# Reading a Zinc Ribbon Surface: A Nanobody Meets an Aromatic Patch with Charged Edges

This site posed a mixed chemical problem. Its middle was greasy and aromatic, which called for shape-matched hydrophobic contact, while acids, bases and amides sat close by, each wanting a suitable polar partner. A binder had to satisfy both kinds of surface at once, using loops whose neighboring residues could disturb one another.

The target was a putative zinc ribbon domain-containing protein from bacteria, and the chain shown may be only one domain of it. The binder was a nanobody, a single antibody domain that reaches its target through three loops, CDR1, CDR2 and CDR3. The structures and the verdicts here all came from computation; nobody measured binding.

Target sequence: MEERKFCQCCGMPLDKPADAGTEANGSPSADYCRYCYQKGAFTAPDATMDDIIAFNLKFNAENGHPFGPQEEAEKMMRSWFPTLKRWQKA

Starting nanobody sequence: QVQLVESGGGLVQSGDSLRLSCTASGRTSSLAVMGWYRQAPGKRRELVADIVFFSTTNYADSVKGRFTISRDNTKDTVYLQMNSLKPEDTAVYYCNAERFYLRVEYWGKGTQVTVSS

The two are predicted to dock like this:
């Protein structure tokens, strides 16, 4: 079984081919989902890690807390997101 | 549940402008994509324009430079400013939204735009 991959910007799982973002030539991104990455660029290039975490928390609250309670989900994302390619420092 | 309601359609002459609005209600804060599709009689529904994650816009080639999409997140409303309208733009225009993560799509009932020559 192949390892499950996650969007390196927003953390959503990349379970289906349609989840992948696109490179400039239209080929699928290996790293980013279609919400975060299109035509070789981030869809919200000025967004901070905090902005993306806040959006995930709005989703979590609005959809029955699939990531668990808000405080715990936030702690998980603040621990995890710095390891994602978009948010890593060079 | 999300409900999308379009407004602003009508009958106009070639060269005129129209502004379409679509207001979302319900659980709207995690909609990652909002946009507009259109369907002319006998044609497939086609993307006209969308906004992804609040800032990246995409346009069909046939409308680039004439149409502008914008989103007001404080009102959960997306707008399509349609300038220099042509008879070829005649169609039913549908609002569309897609929820982050779950990939569920929502559709409005559509608003008719008719451009006479």

Residues were numbered sequentially along each chain, not by an antibody scheme. In the starting model, CDR1 ran along the target's F59, E62 and N63. CDR2 lay near the target's Y35, Q38, T43 and F55. CDR3 placed F100 and Y101 against the hydrophobic middle, with E98, R99 and R103 pairing with the target's R34, E62 and D19. Each candidate below was compared with the template, meaning the best design so far.

## 1. S30T

The first candidate carried one CDR1 edit, S30T. It was expected to reduce affinity greatly, so the template stayed as it was. In the template, the binder's S30 touched the target's F59, and its backbone hydrogen-bonded to E62. Its side chain also bonded to E62 and N63. The model gave no reliable placement for T30. Threonine keeps the hydroxyl but adds a methyl group, so crowding may have been the problem.

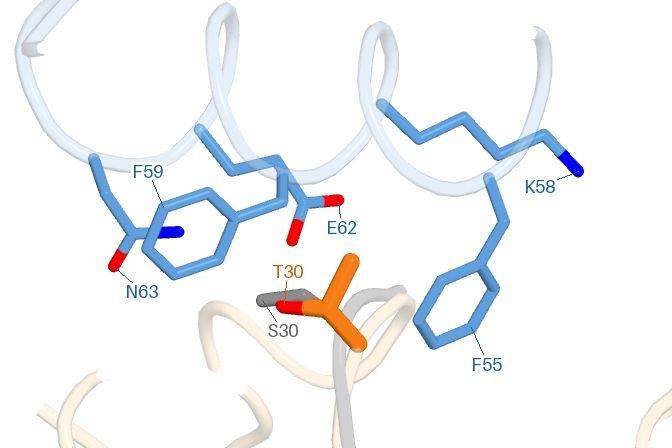
Close-up of S30T, with the old side chain in gray, the new one in orange and the target's F55, K58, F59, E62 and N63 in blue. In every panel, a dashed line is a polar contact in that particular model; the discussion ignores those that don't recur across predictions.

## 2. L31G and S55D

This candidate paired L31G in CDR1 with S55D in CDR2. A large reduction in affinity was expected, and neither edit was kept. L31 had made only marginal contact with the target's F55, whereas the side chain of S55 had hydrogen-bonded to the backbone of T43. No trustworthy pose emerged for the pair. Aspartate brought a negative charge and glycine removed a side chain, but the result could not be divided between them.

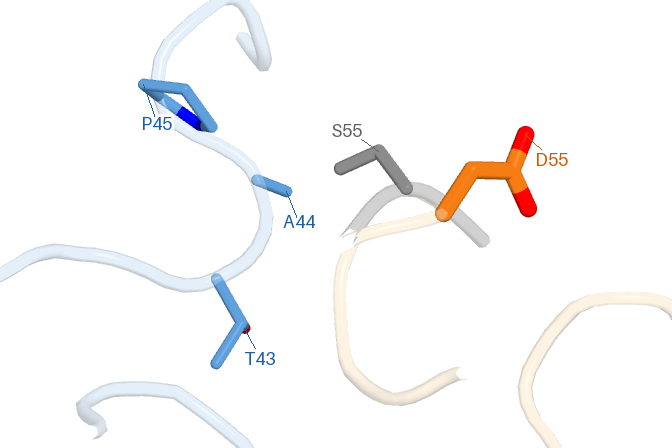
Close-up of S55D laid onto the earlier design's pose, near the target's T43, A44 and P45.

## 3. S55K

Next came S55K in CDR2, on its own. The edit was expected to reduce affinity, and the template was unchanged. S55 had offered a small hydroxyl that bonded to the backbone of the target's T43. Lysine is long and positively charged, and it lacks that hydroxyl, which may have counted against it. The new pose was too uncertain to show what replaced the lost contact.

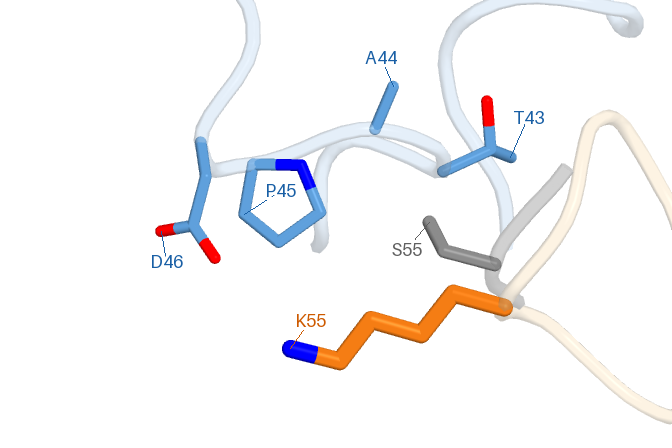
Close-up of S55K, with the target's T43, A44, P45 and D46.

## 4. T56S

The edit here was T56S, also in CDR2. It was expected to leave affinity about the same, and it was not carried forward. T56 had touched the target's T43 and used its side chain to bond to that residue's backbone. S56 still touched T43, now with a hydrogen bond between the two backbones. Elsewhere, the binder's S29 lost its contact with K58. Serine is simply threonine without a methyl group, so a small effect seems reasonable.

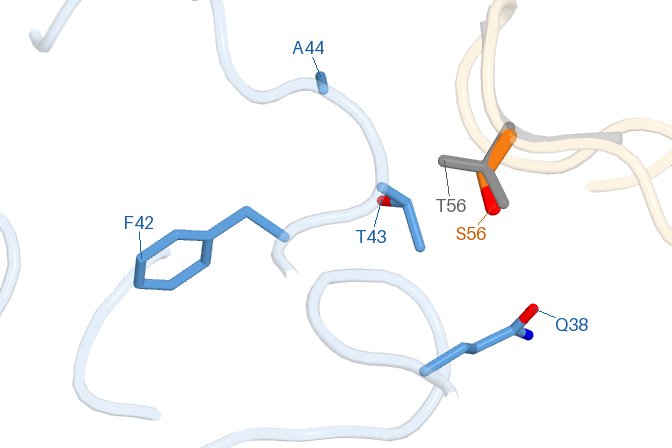
Close-up of T56S, with the target's Q38, F42, T43 and A44.

## 5. S30N and A32V

Two CDR1 edits were made together, S30N and A32V. Affinity was expected to fall by a large margin, so the template held. S30 had its contact with the target's F59 and its hydrogen bonds to E62 and N63; A32 had rested against Y35. The altered loop could not be placed with confidence. Both new side chains were larger than the old ones, so crowding is a fair suspicion, but the pair gave no way to say which edit mattered more.

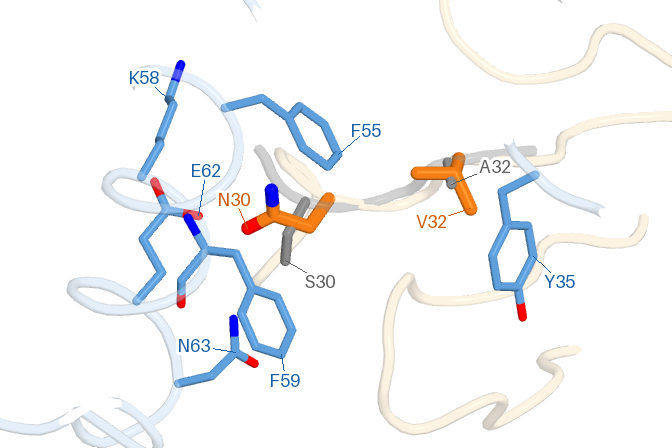
Close-up of S30N and A32V, with the target's Y35, F55, K58, F59, E62 and N63.

## 6. S30L

This candidate changed S30 alone, to leucine. S30L was expected to reduce affinity greatly, and the template did not move. Leucine is greasy and cannot make the side-chain hydrogen bonds that S30 had made to the target's E62 and N63. That loss, together with leucine's greater bulk, probably explains the result. The predicted pose was again too unsure to read new contacts from.

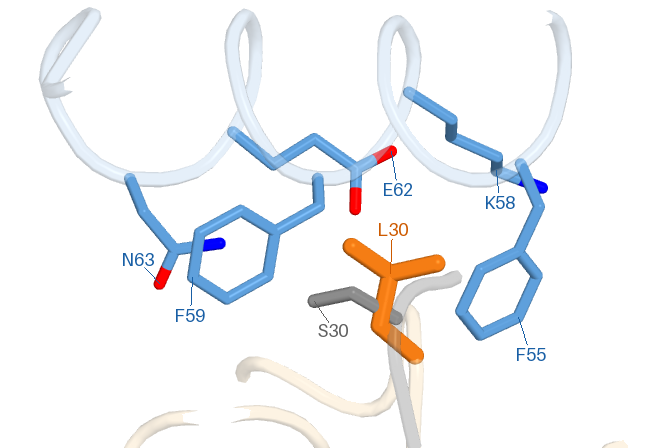
Close-up of S30L, with the target's F55, K58, F59, E62 and N63.

## 7. F53E

In CDR2, F53E exchanged an aromatic ring for a negatively charged chain. Little change in affinity was expected, and the edit was not adopted. F53 had lain against the target's Y35, C36 and F55, while E53 touched only T43. Other bonds disappeared too: those from the backbones of T28 and S30 to E62, and the one from the side chain of T56 to the backbone of T43. The contact list alone would have suggested a loss, so it does not explain this result.

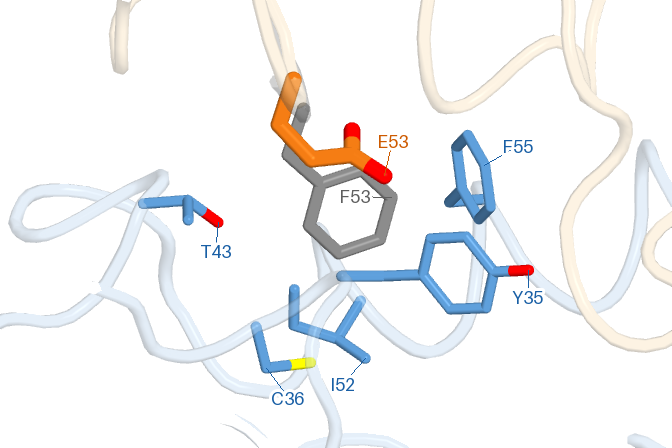
Close-up of F53E, with the target's Y35, C36, T43, I52 and F55.

## 8. S55D and R99A

S55D appeared here alongside R99A in CDR3. The combination was expected to reduce affinity greatly, and both edits were dropped. R99 had covered the target's F59 and formed a salt bridge with E62, while S55 had bonded to the backbone of T43. Alanine has neither the length nor the charge to do the arginine's work, which may have contributed. Still, the two edits were not separated, and the model offered no dependable pose.

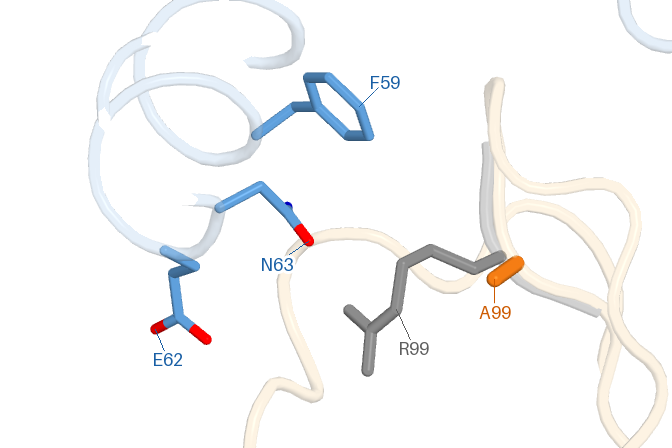
Close-up of R99A, with the target's F59, E62 and N63.

## 9. F53L

The next edit was F53L in CDR2. It was expected to enhance affinity, and L53 entered the template. The phenylalanine had touched the target's Y35, C36 and F55; the leucine kept Y35 and F55 and gave up C36. Leucine is smaller than phenylalanine but still hydrophobic, so it may have fitted this greasy spot with less strain.

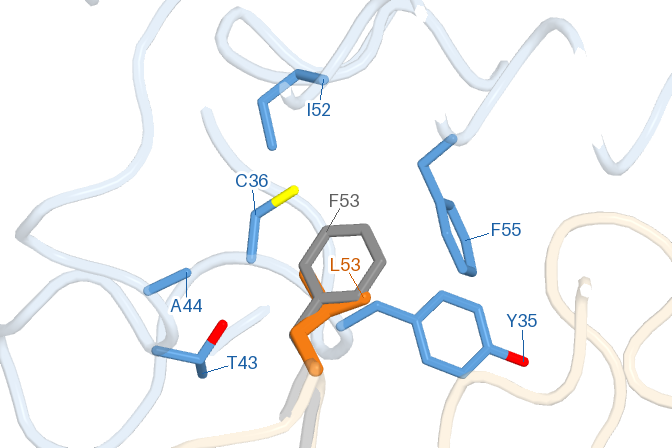
Close-up of F53L, with the target's Y35, C36, T43, A44, I52 and F55.

## 10. V52I

With L53 in place, this candidate carried V52I, one position earlier in CDR2. The edit was expected to reduce affinity, and V52 was retained. I52 touched the same three target residues as before, Y35, Q38 and T43, but its surroundings shifted. The binder's F54 moved from the target's F55 to A44, T56 lost a backbone-to-backbone bond with T43, and N58 lost its bond to Q38. Isoleucine's extra carbon may have been enough to disturb the loop.

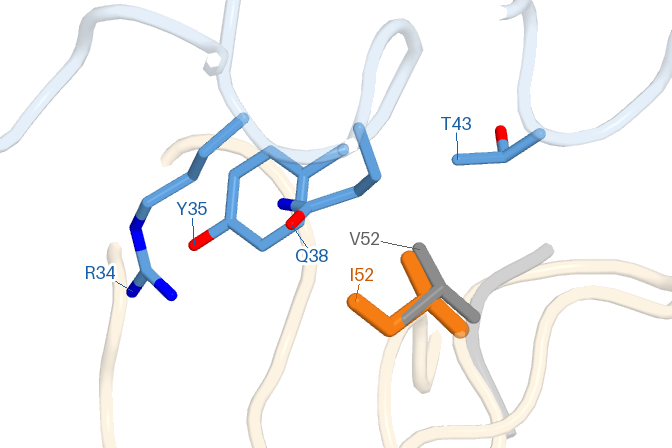
Close-up of V52I, with the target's R34, Y35, Q38 and T43.

## 11. R99Y

In CDR3, R99Y put an aromatic residue where an arginine had been. This was expected to reduce affinity, so R99 stayed. Y99 still touched the target's F59, added contact with N63, and hydrogen-bonded to both E62 and N63. The binder's R27 gained a bond to N63, but S30 lost its hydrogen bonds to E62 and N63. Tyrosine is neutral, so it could not replace the salt bridge to E62, and this probably mattered.

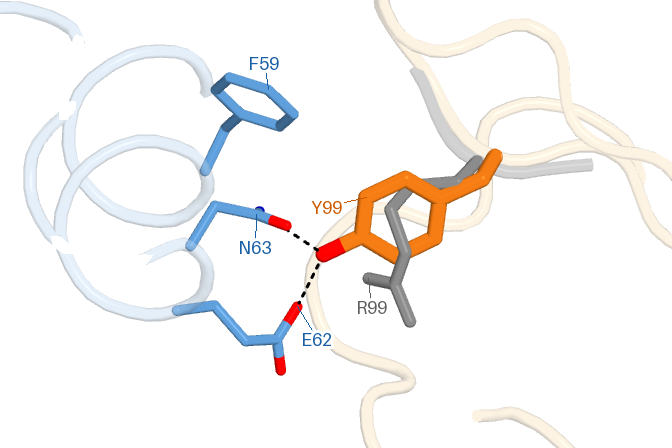
Close-up of R99Y, with the target's F59, E62 and N63.

## 12. F54E

This candidate carried F54E in CDR2. It was expected to enhance affinity, and E54 joined L53 in the template. F54 had touched the target's F55. E54 instead met A44 and made a backbone-to-backbone bond with T43. Nearby, S55 gained a backbone bond with T43, T56 touched Q38, and the backbone of T57 bonded to K39. In exchange, T56 lost its hydrogen bonds to T43, and R103 lost its bond to the backbone of P13. Perhaps a polar chain suited this position better than a greasy ring, though the mixed contacts do not prove it.

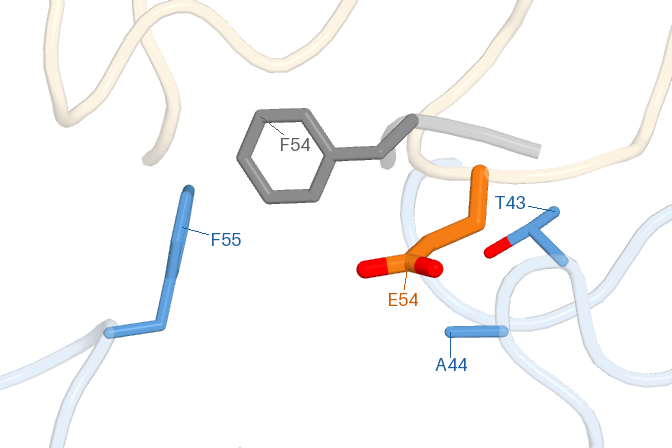
Close-up of F54E, with the target's T43, A44 and F55.

## 13. R103I

The edit R103I fell in CDR3. A large reduction in affinity was expected, and the template kept its arginine. R103 had formed a salt bridge with the target's D19. Isoleucine carries no charge and cannot form one, which is the likeliest reason for the drop. The model did not commit to a pose for the new side chain.

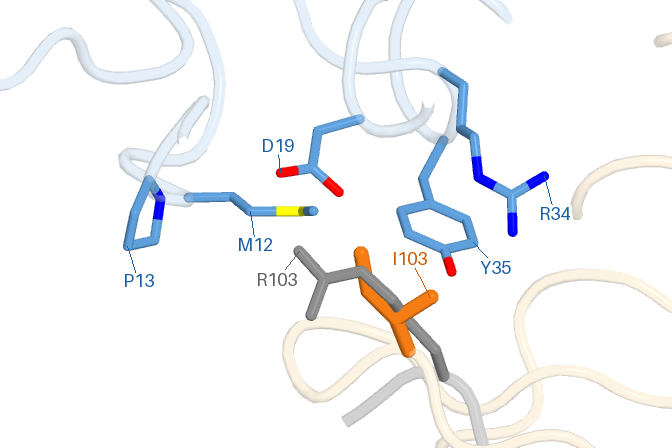
Close-up of R103I, with the target's M12, P13, D19, R34 and Y35.

## 14. N58L and Y101D

Here N58L in CDR2 was joined to Y101D in CDR3. Together they were expected to reduce affinity greatly, and neither was kept. N58 had hydrogen-bonded to the target's Q38 and K39, while Y101 had touched M12, P13, F59 and F67. Leucine cannot make the side-chain hydrogen bonds, and aspartate puts a charge into a greasy setting. Either mismatch could have hurt, but the candidate did not separate them, and its pose was unclear.

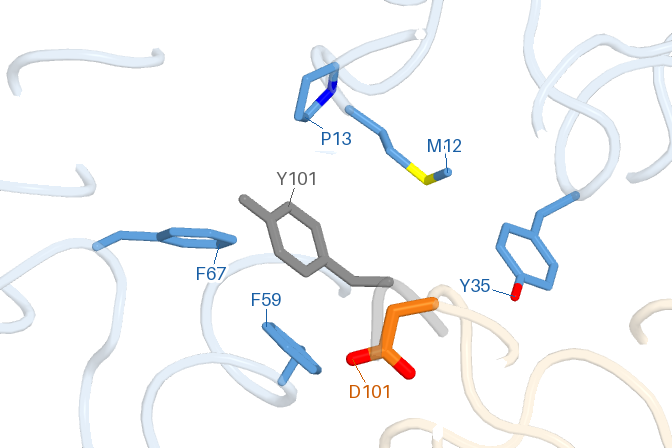
Close-up of Y101D laid onto the earlier design's pose, near the target's M12, P13, Y35, F59 and F67.

## 15. N58L and F100V

N58L came up again, this time with F100V in CDR3. Affinity was expected to drop sharply, leaving the template untouched. F100 had touched six target residues: C10, M12, Y35, F55, N56 and F59. Valine is hydrophobic but much smaller and has no ring, so it probably could not cover the same surface. How much of the loss belonged to N58L remained unknown, and the binding pose was poorly defined.

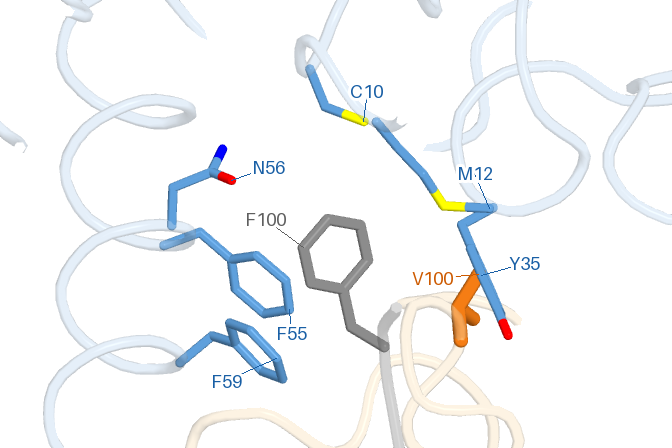
Close-up of F100V laid onto the earlier design's pose, near the target's C10, M12, Y35, F55, N56 and F59.

## 16. N58Y and R99K

This pair combined N58Y in CDR2 with R99K in CDR3. It was expected to reduce affinity greatly, and both original residues stayed. Lysine preserved the positive charge opposite the target's E62, so loss of charge cannot be the explanation. Tyrosine is much larger than the asparagine that had bonded to Q38 and K39, and crowding there is possible. With two edits and no dependable pose, the cause stayed open.

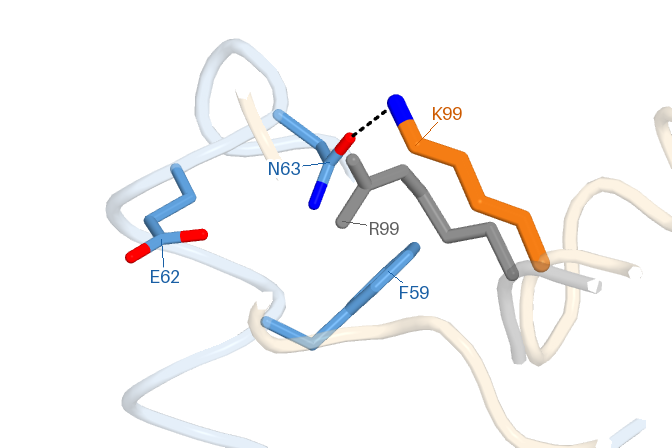
Close-up of R99K, with the target's F59, E62 and N63.

## 17. F100S and Y101M

Two neighboring CDR3 residues changed together, F100S and Y101M. A large reduction in affinity was expected, and the template was left alone. F100 and Y101 had covered much of the target's greasy middle, including M12 and F59, which both of them touched. The edits removed two aromatic rings, and serine is also small and polar, so lost hydrophobic cover is a sensible inference. The separate contributions could not be told apart, and no pose could be trusted.

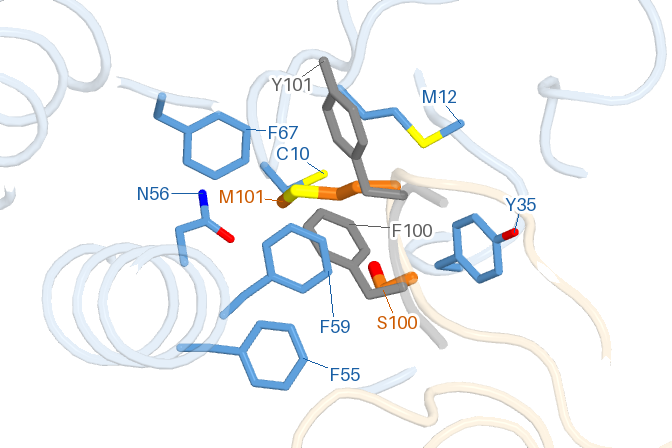
Close-up of F100S and Y101M, with the target's C10, M12, Y35, F55, N56, F59 and F67.

## 18. S55K and F100Y

This candidate combined S55K in CDR2 with F100Y in CDR3. The pair was expected to enhance affinity, and both edits entered the template. Y100 kept every target contact that F100 had made and added a hydrogen bond to N56. K55 kept the backbone-to-backbone bond with T43 and touched P45, but lost the serine side chain's bond to T43. Tyrosine's ring with an added hydroxyl offers a plausible reason for the gain. S55K alone had earlier been expected to reduce affinity, but the template had since changed at positions 53 and 54, so the credit could not be assigned firmly.

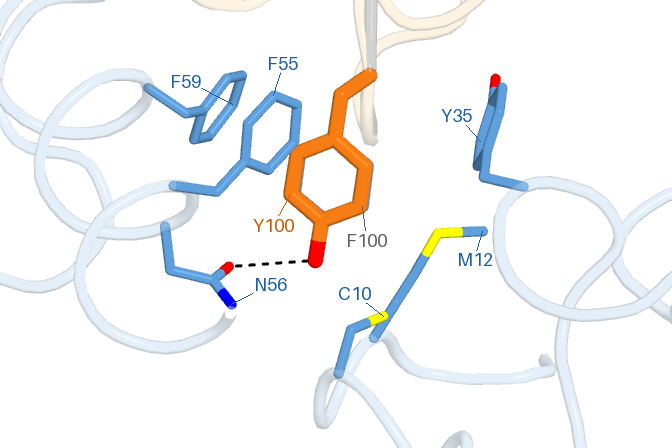
Close-up of F100Y, with the target's C10, M12, Y35, F55, N56 and F59.

## 19. S30T and V52I

The last candidate brought S30T and V52I together. It was expected to reduce affinity, and neither edit was adopted. T30 touched the target's F55, K58 and F59 and kept a side-chain bond to E62, but lost its bond to N63 and its backbone bond to E62. I52 kept Y35 and Q38 but lost T43. Elsewhere, T28 lost its backbone bond to E62, E54 its contact with A44, and K55 its backbone bond with T43. Both new side chains were slightly larger, so crowding may again have played a part.

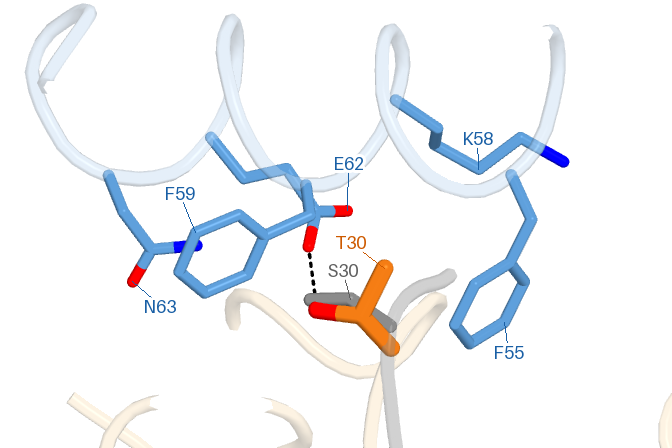
Close-up of S30T, with the target's F55, K58, F59, E62 and N63.

## The design that remained

The best design was therefore the template from candidate 18, carrying F53L, F54E, S55K and F100Y. Compared with the starting nanobody, it was expected to enhance affinity greatly. Its modelled interface was only moderately confident.

Final nanobody sequence: QVQLVESGGGLVQSGDSLRLSCTASGRTSSLAVMGWYRQAPGKRRELVADIVLEKTTNYADSVKGRFTISRDNTKDTVYLQMNSLKPEDTAVYYCNAERYYLRVEYWGKGTQVTVSS

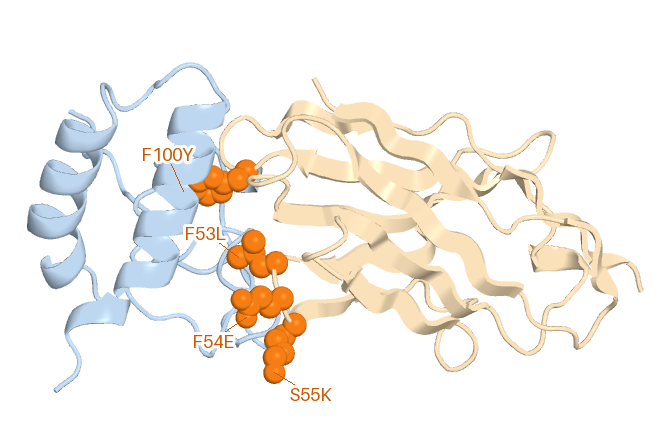
The whole final complex, with the target in pale blue, the binder in pale orange and the side chains that differ from the start shown as orange spheres.

## What this target wants from a binder

At the center, the predictions favored a large aromatic residue at binder position 100, resting against the target's C10, M12, Y35, F55 and F59. Tyrosine could also bond to N56, though its gain arrived together with S55K. Y101 appeared to serve the neighboring surface of M12, P13, F59 and F67. Its replacements were tried only in pairs, so the case for keeping it is suggestive.

Around that center, charge seemed to matter. R103 faced D19, and losing its charge was expected to be very costly. R99 faced E62, and tyrosine there was expected to reduce affinity. Lysine and alanine also went with large losses, but only beside other edits, so arginine is the safer choice there.

In CDR1, the predictions favored a small serine at position 30, near F59, E62 and N63. Threonine and leucine were each expected to reduce affinity greatly when tried alone, and asparagine did no better in a pair.

CDR2 called for finer adjustment. Valine was preferred over isoleucine at 52. At 53, leucine was favored over phenylalanine, while glutamate made little difference. Glutamate was favored over phenylalanine at 54. Position 55 depended on context: lysine looked unfavorable alone in the starting design but was acceptable in the final combination, and aspartate appeared only in losing pairs. Serine in place of threonine at 56 changed little. N58, which bonded to Q38 and K39, is best kept for now, since its replacements were never tested alone.

The predictions therefore advise against shrinking the aromatic center, removing the positive charges that face the target's acids, or adding bulk at positions 30 and 52. Edits that were only tried together should be separated before anyone leans on them.